# Nanobody swaps against a PemK/MazF family toxin

The surface this nanobody covers is mainly a helix near the C-terminus of a bacterial PemK/MazF family toxin, part of a type II toxin-antitoxin system. The helix presents aspartate and histidines at one end, then leucines and a methionine. All structures and binding outcomes here are computer predictions, with nothing measured.

Target: MYNEIFWAYVNFTNRSDGKRRPVLVIRQTETNYVVYRITTKYDNKSDWIKNKYLKISDWKQAGLQRLYWIDTIRPYNLPIVSTSLNYIGRLSDHDLHELMLIITKQS

Starting nanobody: QVQLQESGGGLVQPGGSLRLSCAASGFTLRDSIMSWVRQAPGEGREWVSSIINESGNTYYADSVKGRFTIARDNVKNTLYLLMDSLKSDDTAVYYCARWEQADGIGKFSWGQGTQVTVSS

In silico complex, binder last:
């Protein structure tokens, strides 16, 4: 489960235009999935933000269809009762190790 | 409860060798991401080496590649750092660290540290 990538869908009755987004699940509580967001939006970020984004170098092995970054600035809580997860894949050992390094620098 | 205890540090001349050990309890090394991290006086912590999960893939900082070897003994649940060709720049407190999986957040559990001093 940890370090696995999913499509996340948030099902709210008043949000008909919601889109799925890829997330990295790092923990599950009784009521929430705790995730990092995964995004393609990197190039226009400040250098400070870019230092907090992890390039998923082995994106094909991880089951992604293109290059993505993990936004490690903060995790997000997604309510289990209203969130559907569809499995994509898992991080390579290399990308997992790089994630560990970037998170360790922030703590 | 996770516990990590380093040993094997000491005083050594440049070019010398040491083997550090980290006795682990409360978890299985094979199922964990294990690292050595060092801290020289007045400096921040510097990652040295990692060994990952069941795969056993190893990673090294550029400053130690070719000189240090990380190894584990899954029967004894003990992590090692074999240090060769030691330099004065290697002087530091060396910590054994585990990336905690129980909370799902990439936090390290740390040992007490063992002092390595490389001095002529």
């Amino acid at each position: 489960m940890y370090n696995e990538i999913f499509w996340a869908y948030v099902n709210f009755t008043n949000r008909s235009d919601g889109k799925r987004r890829p997330v990295l699940v790092i923990r599950q509580t009784e009521t929430n999935y705790v995730v990092y967001r995964i995004t393609t939006k990197y190039d226009n970020k400040s250098d400070w933000i870019k230092n907090k984004y992890l390039k998923i170098s082995d994106w094909k092995q991880a089951g992604l269809q293109r290059l993505y970054w993990i936004d490690t600035i903060r995790p997000y809580n997604l309510p289990i009762v209203s969130t559907s997860l569809n499995y994509i894949g898992r991080l390579s050992d290399h990308d997992l190790h790089e994630l560990m390094l970037i998170i360790t620098k922030q703590s | 409860q996770v516990q990590l205890q380093e040993s094997g540090g000491g005083l050594v001349q440049p070019g010398g060798s040491l083997r550090l050990s980290c006795a682990a309890s409360g978890f299985t090394l094979r199922d964990s991401i294990m690292s050595w991290v060092r801290q020289a006086p007045g400096e921040g912590r510097e990652w040295v080496s990692s060994i990952i999960n069941e795969s056993g893939n190893t990673y090294y900082a550029d400053s130690v590649k070719g000189r240090f070897t990380i190894a584990r003994d899954n029967v004894k649940n003990t992590l090692y750092l074999l240090m060769d060709s030691l330099k004065s720049d290697d002087t530091a407190v060396y910590y054994c660290a585990r990336w905690e999986q129980a909370d799902g957040i990439g936090k390290f559990s740390w040992g007490q540290g063992t002092q390595v001093t490389v001095s002529s």

Residues are numbered sequentially along each chain, not by an antibody scheme. Each step is compared with the working design, initially this nanobody.

## Step 1: Trp99Val

In the binder's CDR3, Trp99 rests against target Leu96, Leu99 and Met100. Swapping it for valine is computed to be strongly unfavorable, and no reliable pose emerges. Valine is probably too short to cover this hydrophobic patch, so tryptophan stays.

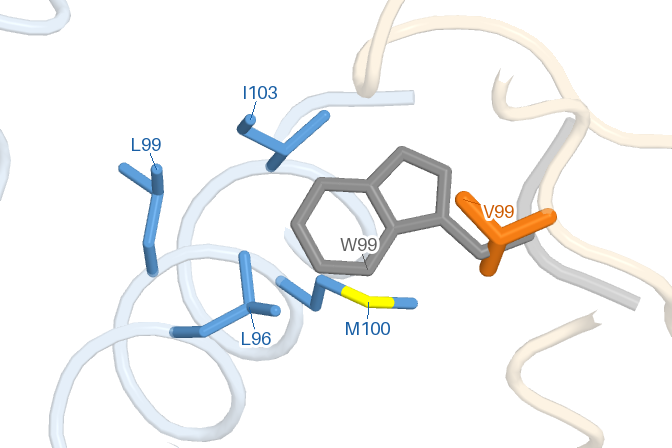
Trp99Val, with the old side chain gray, the new one orange and target Leu96, Leu99, Met100 and Ile103 blue. These views use one predicted model apiece and draw its polar contacts as dashes; the description keeps to bonds found in a majority of the models.

## Step 2: Ser50Ile and Gly106Arg

Binder Ser50 in CDR2 hydrogen-bonds to target His97, while Gly106 in CDR3 grazes target Ile103. The pair is computed to be highly unfavorable and is dropped. The binder's placement becomes uncertain. Isoleucine cannot make serine's hydrogen bond and arginine adds bulk and charge, so either could be responsible.

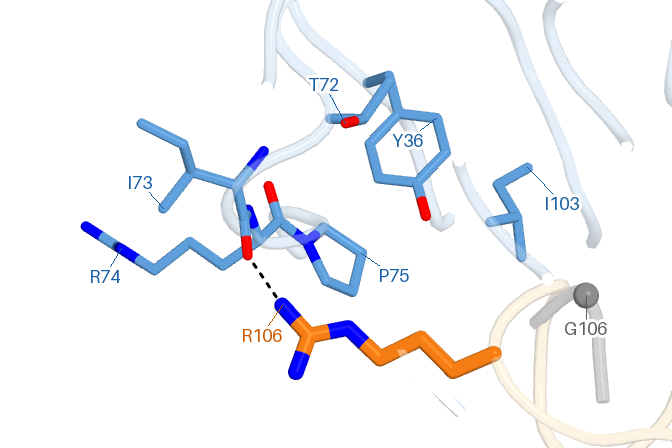
Gly106Arg with target Tyr36, Arg74, Pro75 and Ile103, the old binder overlaid on the new pose.

## Step 3: Tyr59Asn and Gly104Val

Tyr59 in CDR2 lies against target His94 and His97 and hydrogen-bonds to the His94 backbone. Binder Gly104 skims target Ile26 and Arg27. Computed to be unfavorable, these swaps are discarded. No dependable pose results; asparagine may lack the reach, or valine may restrict CDR3.

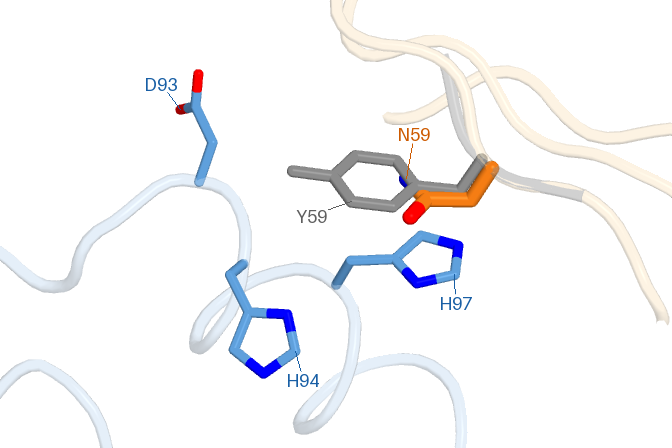
Tyr59Asn with target Asp93, His94 and His97.

## Step 4: Ile52Arg and Tyr59Asp

Binder Ile52 in CDR2 contacts target Asp93 and His97, alongside the histidine contacts of binder Tyr59. Making both positions charged is computed to be strongly unfavorable, and neither swap is kept. With no trustworthy pose, the cost of burying charges and losing the ring is only a plausible explanation.

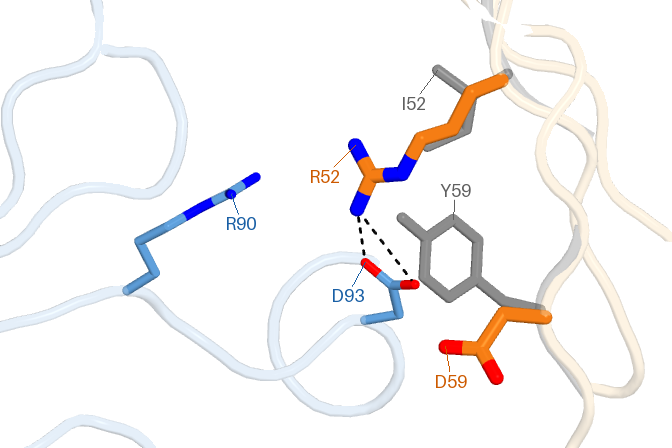
Ile52Arg and Tyr59Asp with target Arg90 and Asp93, the old binder overlaid on the new pose.

## Step 5: Asn53Lys and Ser55Tyr

In CDR2, Asn53 brushes target Asp93 and Leu96, and Ser55 hydrogen-bonds to that aspartate. The result is computed to be unfavorable, so the working design stands. The lysine sits near target Arg90, the tyrosine finds no stable partner, and binder Asp103 loses its backbone hydrogen bond to target Arg27. Charge repulsion and lost bonds may both contribute.

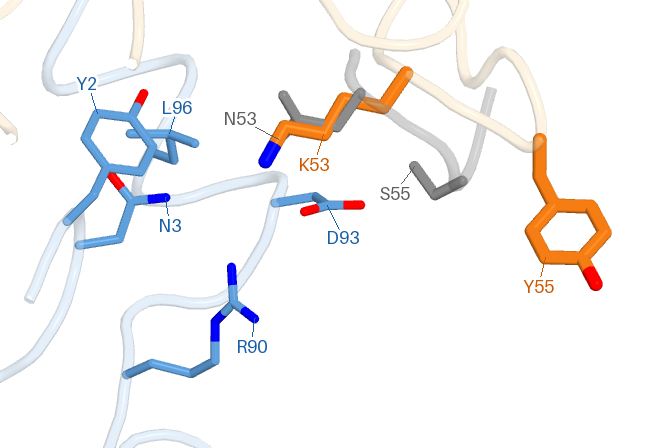
Asn53Lys and Ser55Tyr with target Arg90, Asp93 and Leu96.

## Step 6: Ile52His

Binder Ile52, against target Asp93 and His97, now changes alone. Histidine is computed to be very unfavorable and is set aside. No convincing pose forms, perhaps because a rigid polar ring fits here less well than an aliphatic chain.

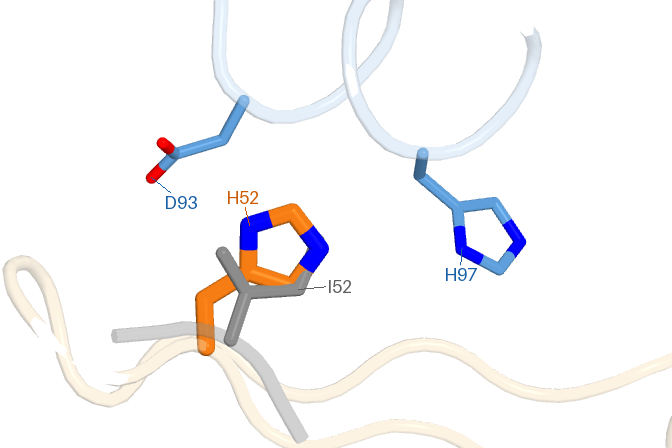
Ile52His with target Asp93 and His97.

## Step 7: Tyr59His

This swap puts a smaller ring where binder Tyr59 meets target His94 and His97. It is computed to be strongly unfavorable, and tyrosine remains. The pose is uncertain, but histidine probably cannot reach the target backbone as tyrosine's hydroxyl does.

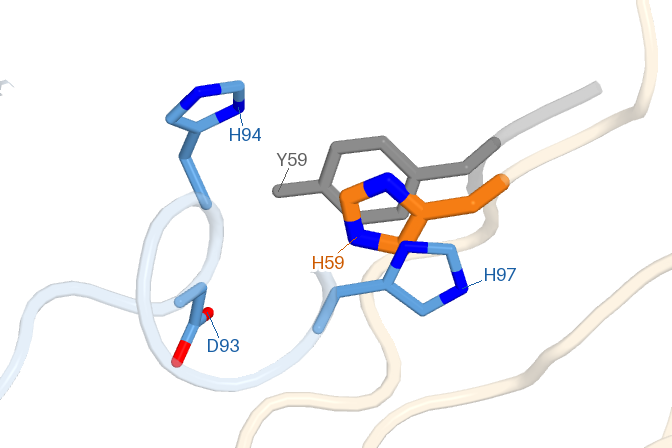
Tyr59His with target Asp93, His94 and His97.

## Step 8: Trp99Phe and Ala102Ser

Binder Trp99 covers target Leu96, Leu99 and Met100, whereas Ala102 in CDR3 has no lasting contact. Together the swaps are computed to be favorable, and both enter the working design. Phenylalanine meets target Tyr2, Met100, Ile103 and Thr104, although binder Asp103 loses its backbone bond to target Arg27. The smaller aromatic ring may fit better further along the helix. Serine gains no steady contact, but its share cannot be separated.

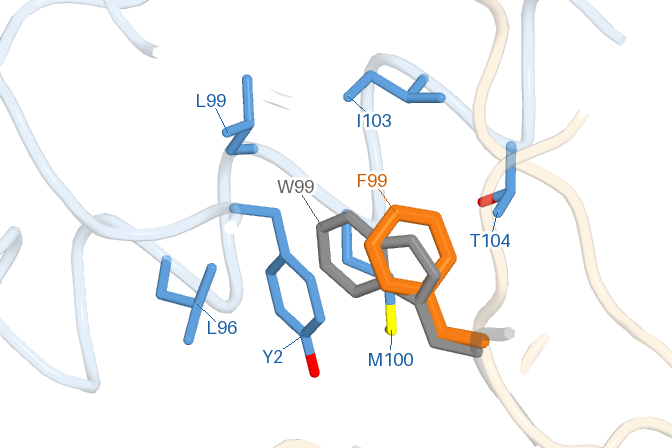
Trp99Phe with target Tyr2, Leu96, Leu99, Met100, Ile103 and Thr104.

## Step 9: Gly106Asn

Binder Gly106 lightly touches target Ile103 and Ser107. Asparagine here is computed to be unfavorable, so glycine stays. The new residue still grazes Ile103; binder Gln101 gains a hydrogen bond to target Asn3, while binder Phe99 leaves target Thr104. This mixed exchange does not clearly explain the result.

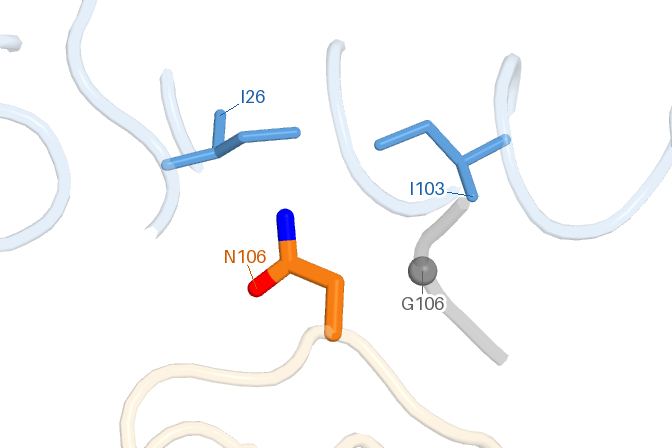
Gly106Asn with target Ile26 and Ile103.

## Step 10: Phe99Met and Phe108Thr

Both CDR3 rings press on target Met100 and Thr104, and Phe99 also reaches target Tyr2 and Ile103. Replacing them is computed to be unfavorable, and both are retained. Methionine holds only Met100 and Thr104, and threonine just skims Thr104. The pose shifts, adding a bond between the backbones of binder Ile105 and target Ile26 that apparently cannot offset the thinner packing.

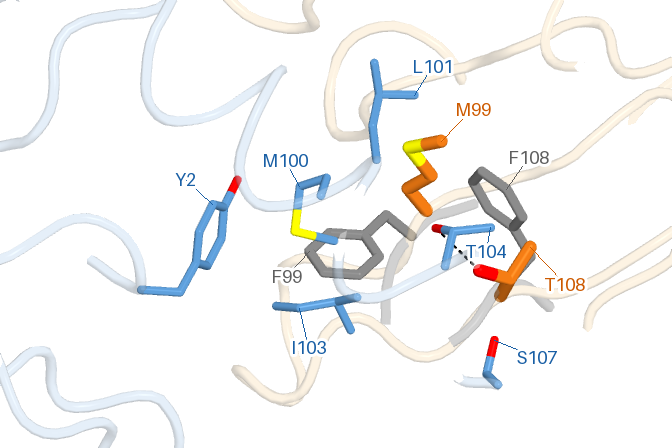
Phe99Met and Phe108Thr with target Tyr2, Met100, Ile103 and Thr104.

## Step 11: Glu54Gly

Binder Glu54 in CDR2 has no persistent target contact at this stage. Removing its side chain is computed to be about neutral, and the working design keeps glutamate. Glycine likewise finds no partner, suggesting that little depends on this position here.

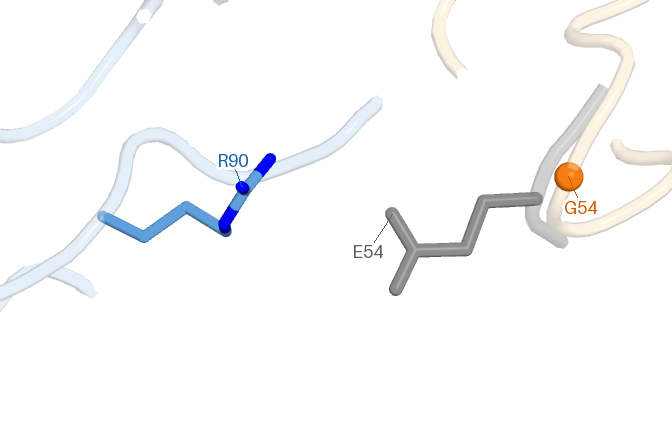
Glu54Gly with target Arg90.

## Step 12: Ile52Met and Phe108Leu

Binder Ile52 now rests only on target Asp93, and binder Phe108 on target Met100 and Thr104. This combination is computed to be favorable and carries forward. Methionine spans target Asp93, Leu96 and His97, while leucine meets target Thr104 and Gln106. A flexible, uncharged chain at position 52 may follow the helix more closely, though neither swap is tested alone.

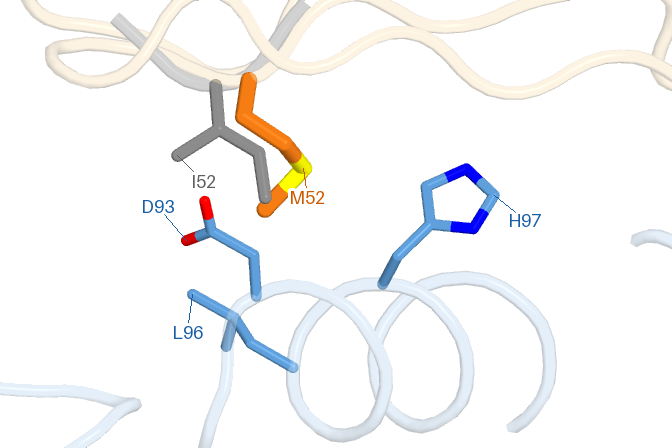
Ile52Met with target Asp93, Leu96 and His97.

## Step 13: Tyr59Leu

Binder Tyr59 still bridges target His94 and His97. The swap to leucine, computed to be highly unfavorable, is dropped. Leucine retains His97 but loses both packing and hydrogen bonding with His94, suggesting that hydrophobicity alone is insufficient.

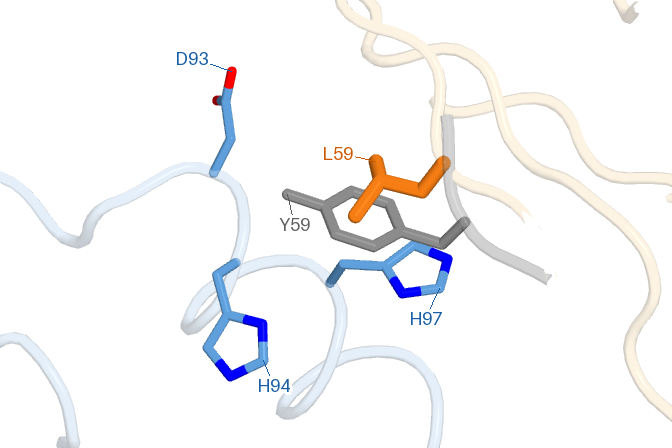
Tyr59Leu with target Asp93, His94 and His97.

## Step 14: Ile105Pro

Ile105 in CDR3 makes only glancing contact with target Tyr2. Proline is computed to be favorable and joins the working design. It nestles against target Pro75, and its backbone hydrogen-bonds to target Tyr36. Binder Gln101 gains hydrogen bonds to target Asn3 and, through its backbone, target Arg27, while it and binder Phe99 leave Tyr2. Proline's constrained ring plausibly shapes the loop to suit the strands beside the helix.

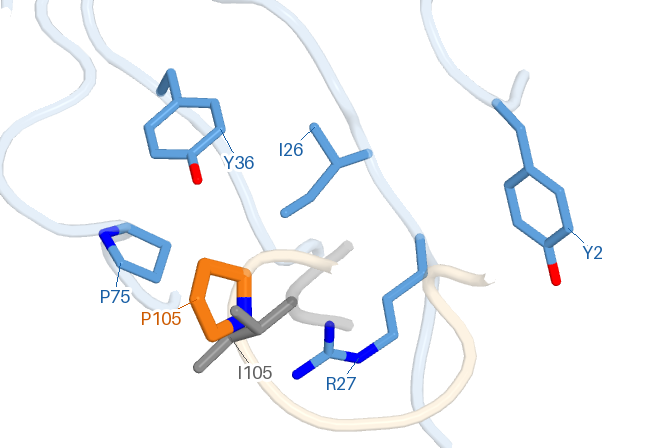
Ile105Pro with target Tyr2, Ile26, Arg27, Tyr36 and Pro75.

## Step 15: Tyr59His and Gly104Glu

Binder Tyr59 holds target His94 and His97, and the backbone of binder Gly104 now bonds to target Arg27. The pair is computed to be strongly unfavorable and is not adopted. Histidine keeps only His97, and glutamate has no stable contact. Binder Gln101 loses its hydrogen bonds, and binder Pro105 trades target Pro75 for Ile26. Given step 7, histidine could account for much of this, though CDR3 is also disturbed.

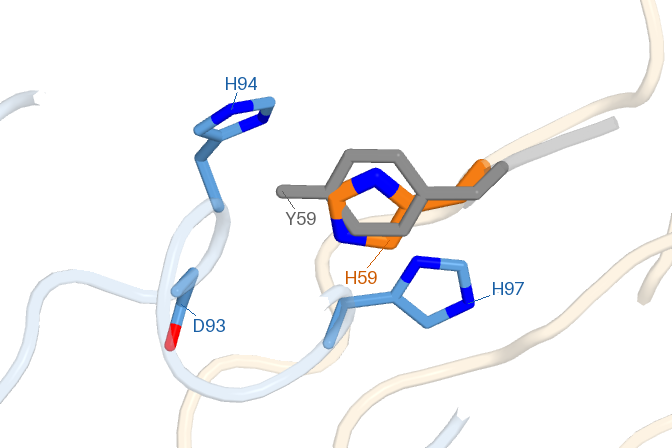
Tyr59His with target Asp93, His94 and His97.

## Step 16: Asp103Tyr and Gly104Gln

Binder Asp103 brushes target Arg27, the backbone partner of binder Gly104. Enlarging both is computed to be unfavorable, leaving the working design unchanged. Neither new residue steadily engages the target, and binder Gln101 again loses its bonds. Binder Pro105 moves from target Pro75 to Tyr2 and Arg27, and binder Phe99 regains Tyr2. The loop may need glycine's backbone freedom, although no swap isolates it.

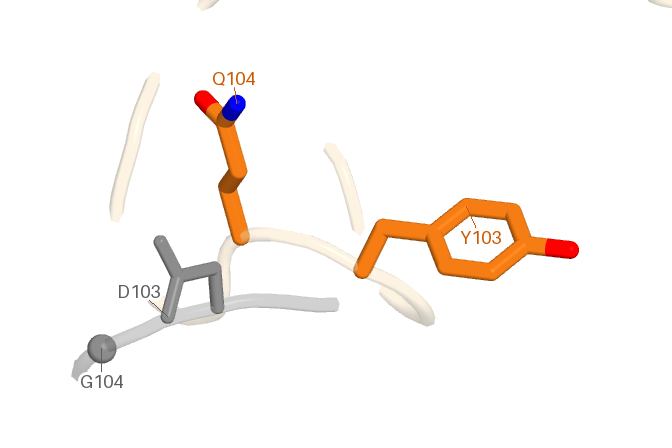
Asp103Tyr and Gly104Gln, the old binder overlaid on the new pose, with no target residue near enough to draw.

## Step 17: Ile33Tyr and Gly106His

Ile33 in CDR1 sits on target Leu96 and Met100, while binder Gly106 skims target Ile103 and Thr104. These swaps are computed to be very unfavorable and are discarded. No reliable pose is available, but either ring might crowd the helix.

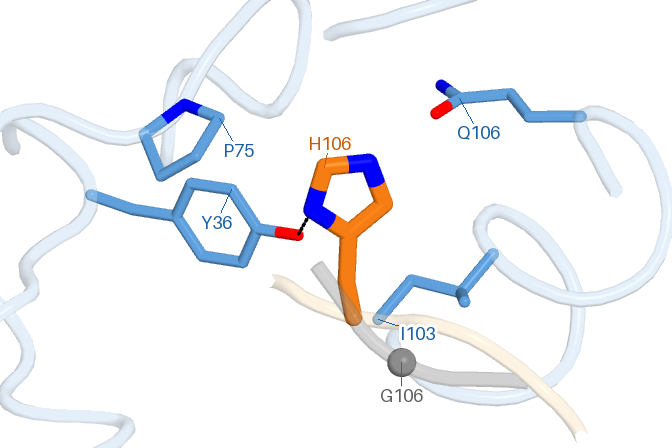
Gly106His with target Tyr36, Pro75, Ile103 and Gln106.

## Ile52Met, Trp99Phe, Ala102Ser, Ile105Pro and Phe108Leu together

The best design is that of step 14, whose predicted binding is far more favorable than the start's. Its interface is modelled with confidence and includes a salt bridge from binder Glu54 to target Arg90.

Final nanobody: QVQLQESGGGLVQPGGSLRLSCAASGFTLRDSIMSWVRQAPGEGREWVSSIMNESGNTYYADSVKGRFTIARDNVKNTLYLLMDSLKSDDTAVYYCARFEQSDGPGKLSWGQGTQVTVSS

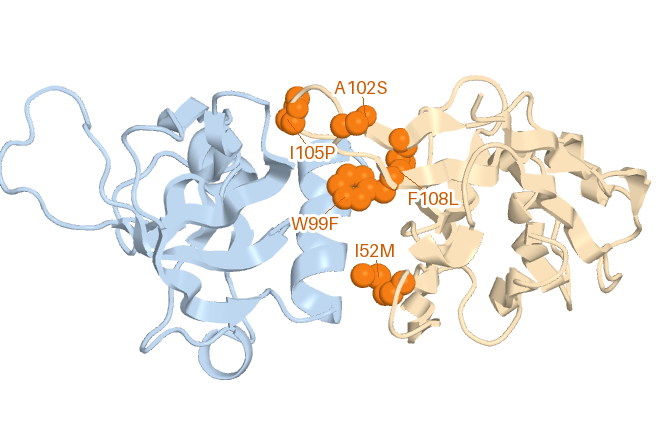
The final complex, with the target pale blue, the binder pale orange and the changed side chains as orange spheres.

At the helix's polar end, the predictions favor binder Tyr59 against target His94 and His97, with small hydrogen-bonding residues nearby: binder Ser50 for His97, and binder Ser55 and Asn57 for target Asp93. Along the helix they favor nonpolar packing from binder Ile33, framework Trp47, flexible Met52, aromatic Phe99 and Leu108. Beside it, they favor a CDR3 whose Gln101, Gly104 and Pro105 offer backbone hydrogen bonds to target Arg27 and Tyr36.

In the binder, the predictions argue against replacing Tyr59, shortening position 99 to valine, placing histidine at 52 or enlarging Gly106. On the weaker evidence of paired swaps, they also discourage side chains at 104, extra bulk at 33, 50 or 55, and positive charge near target Arg90.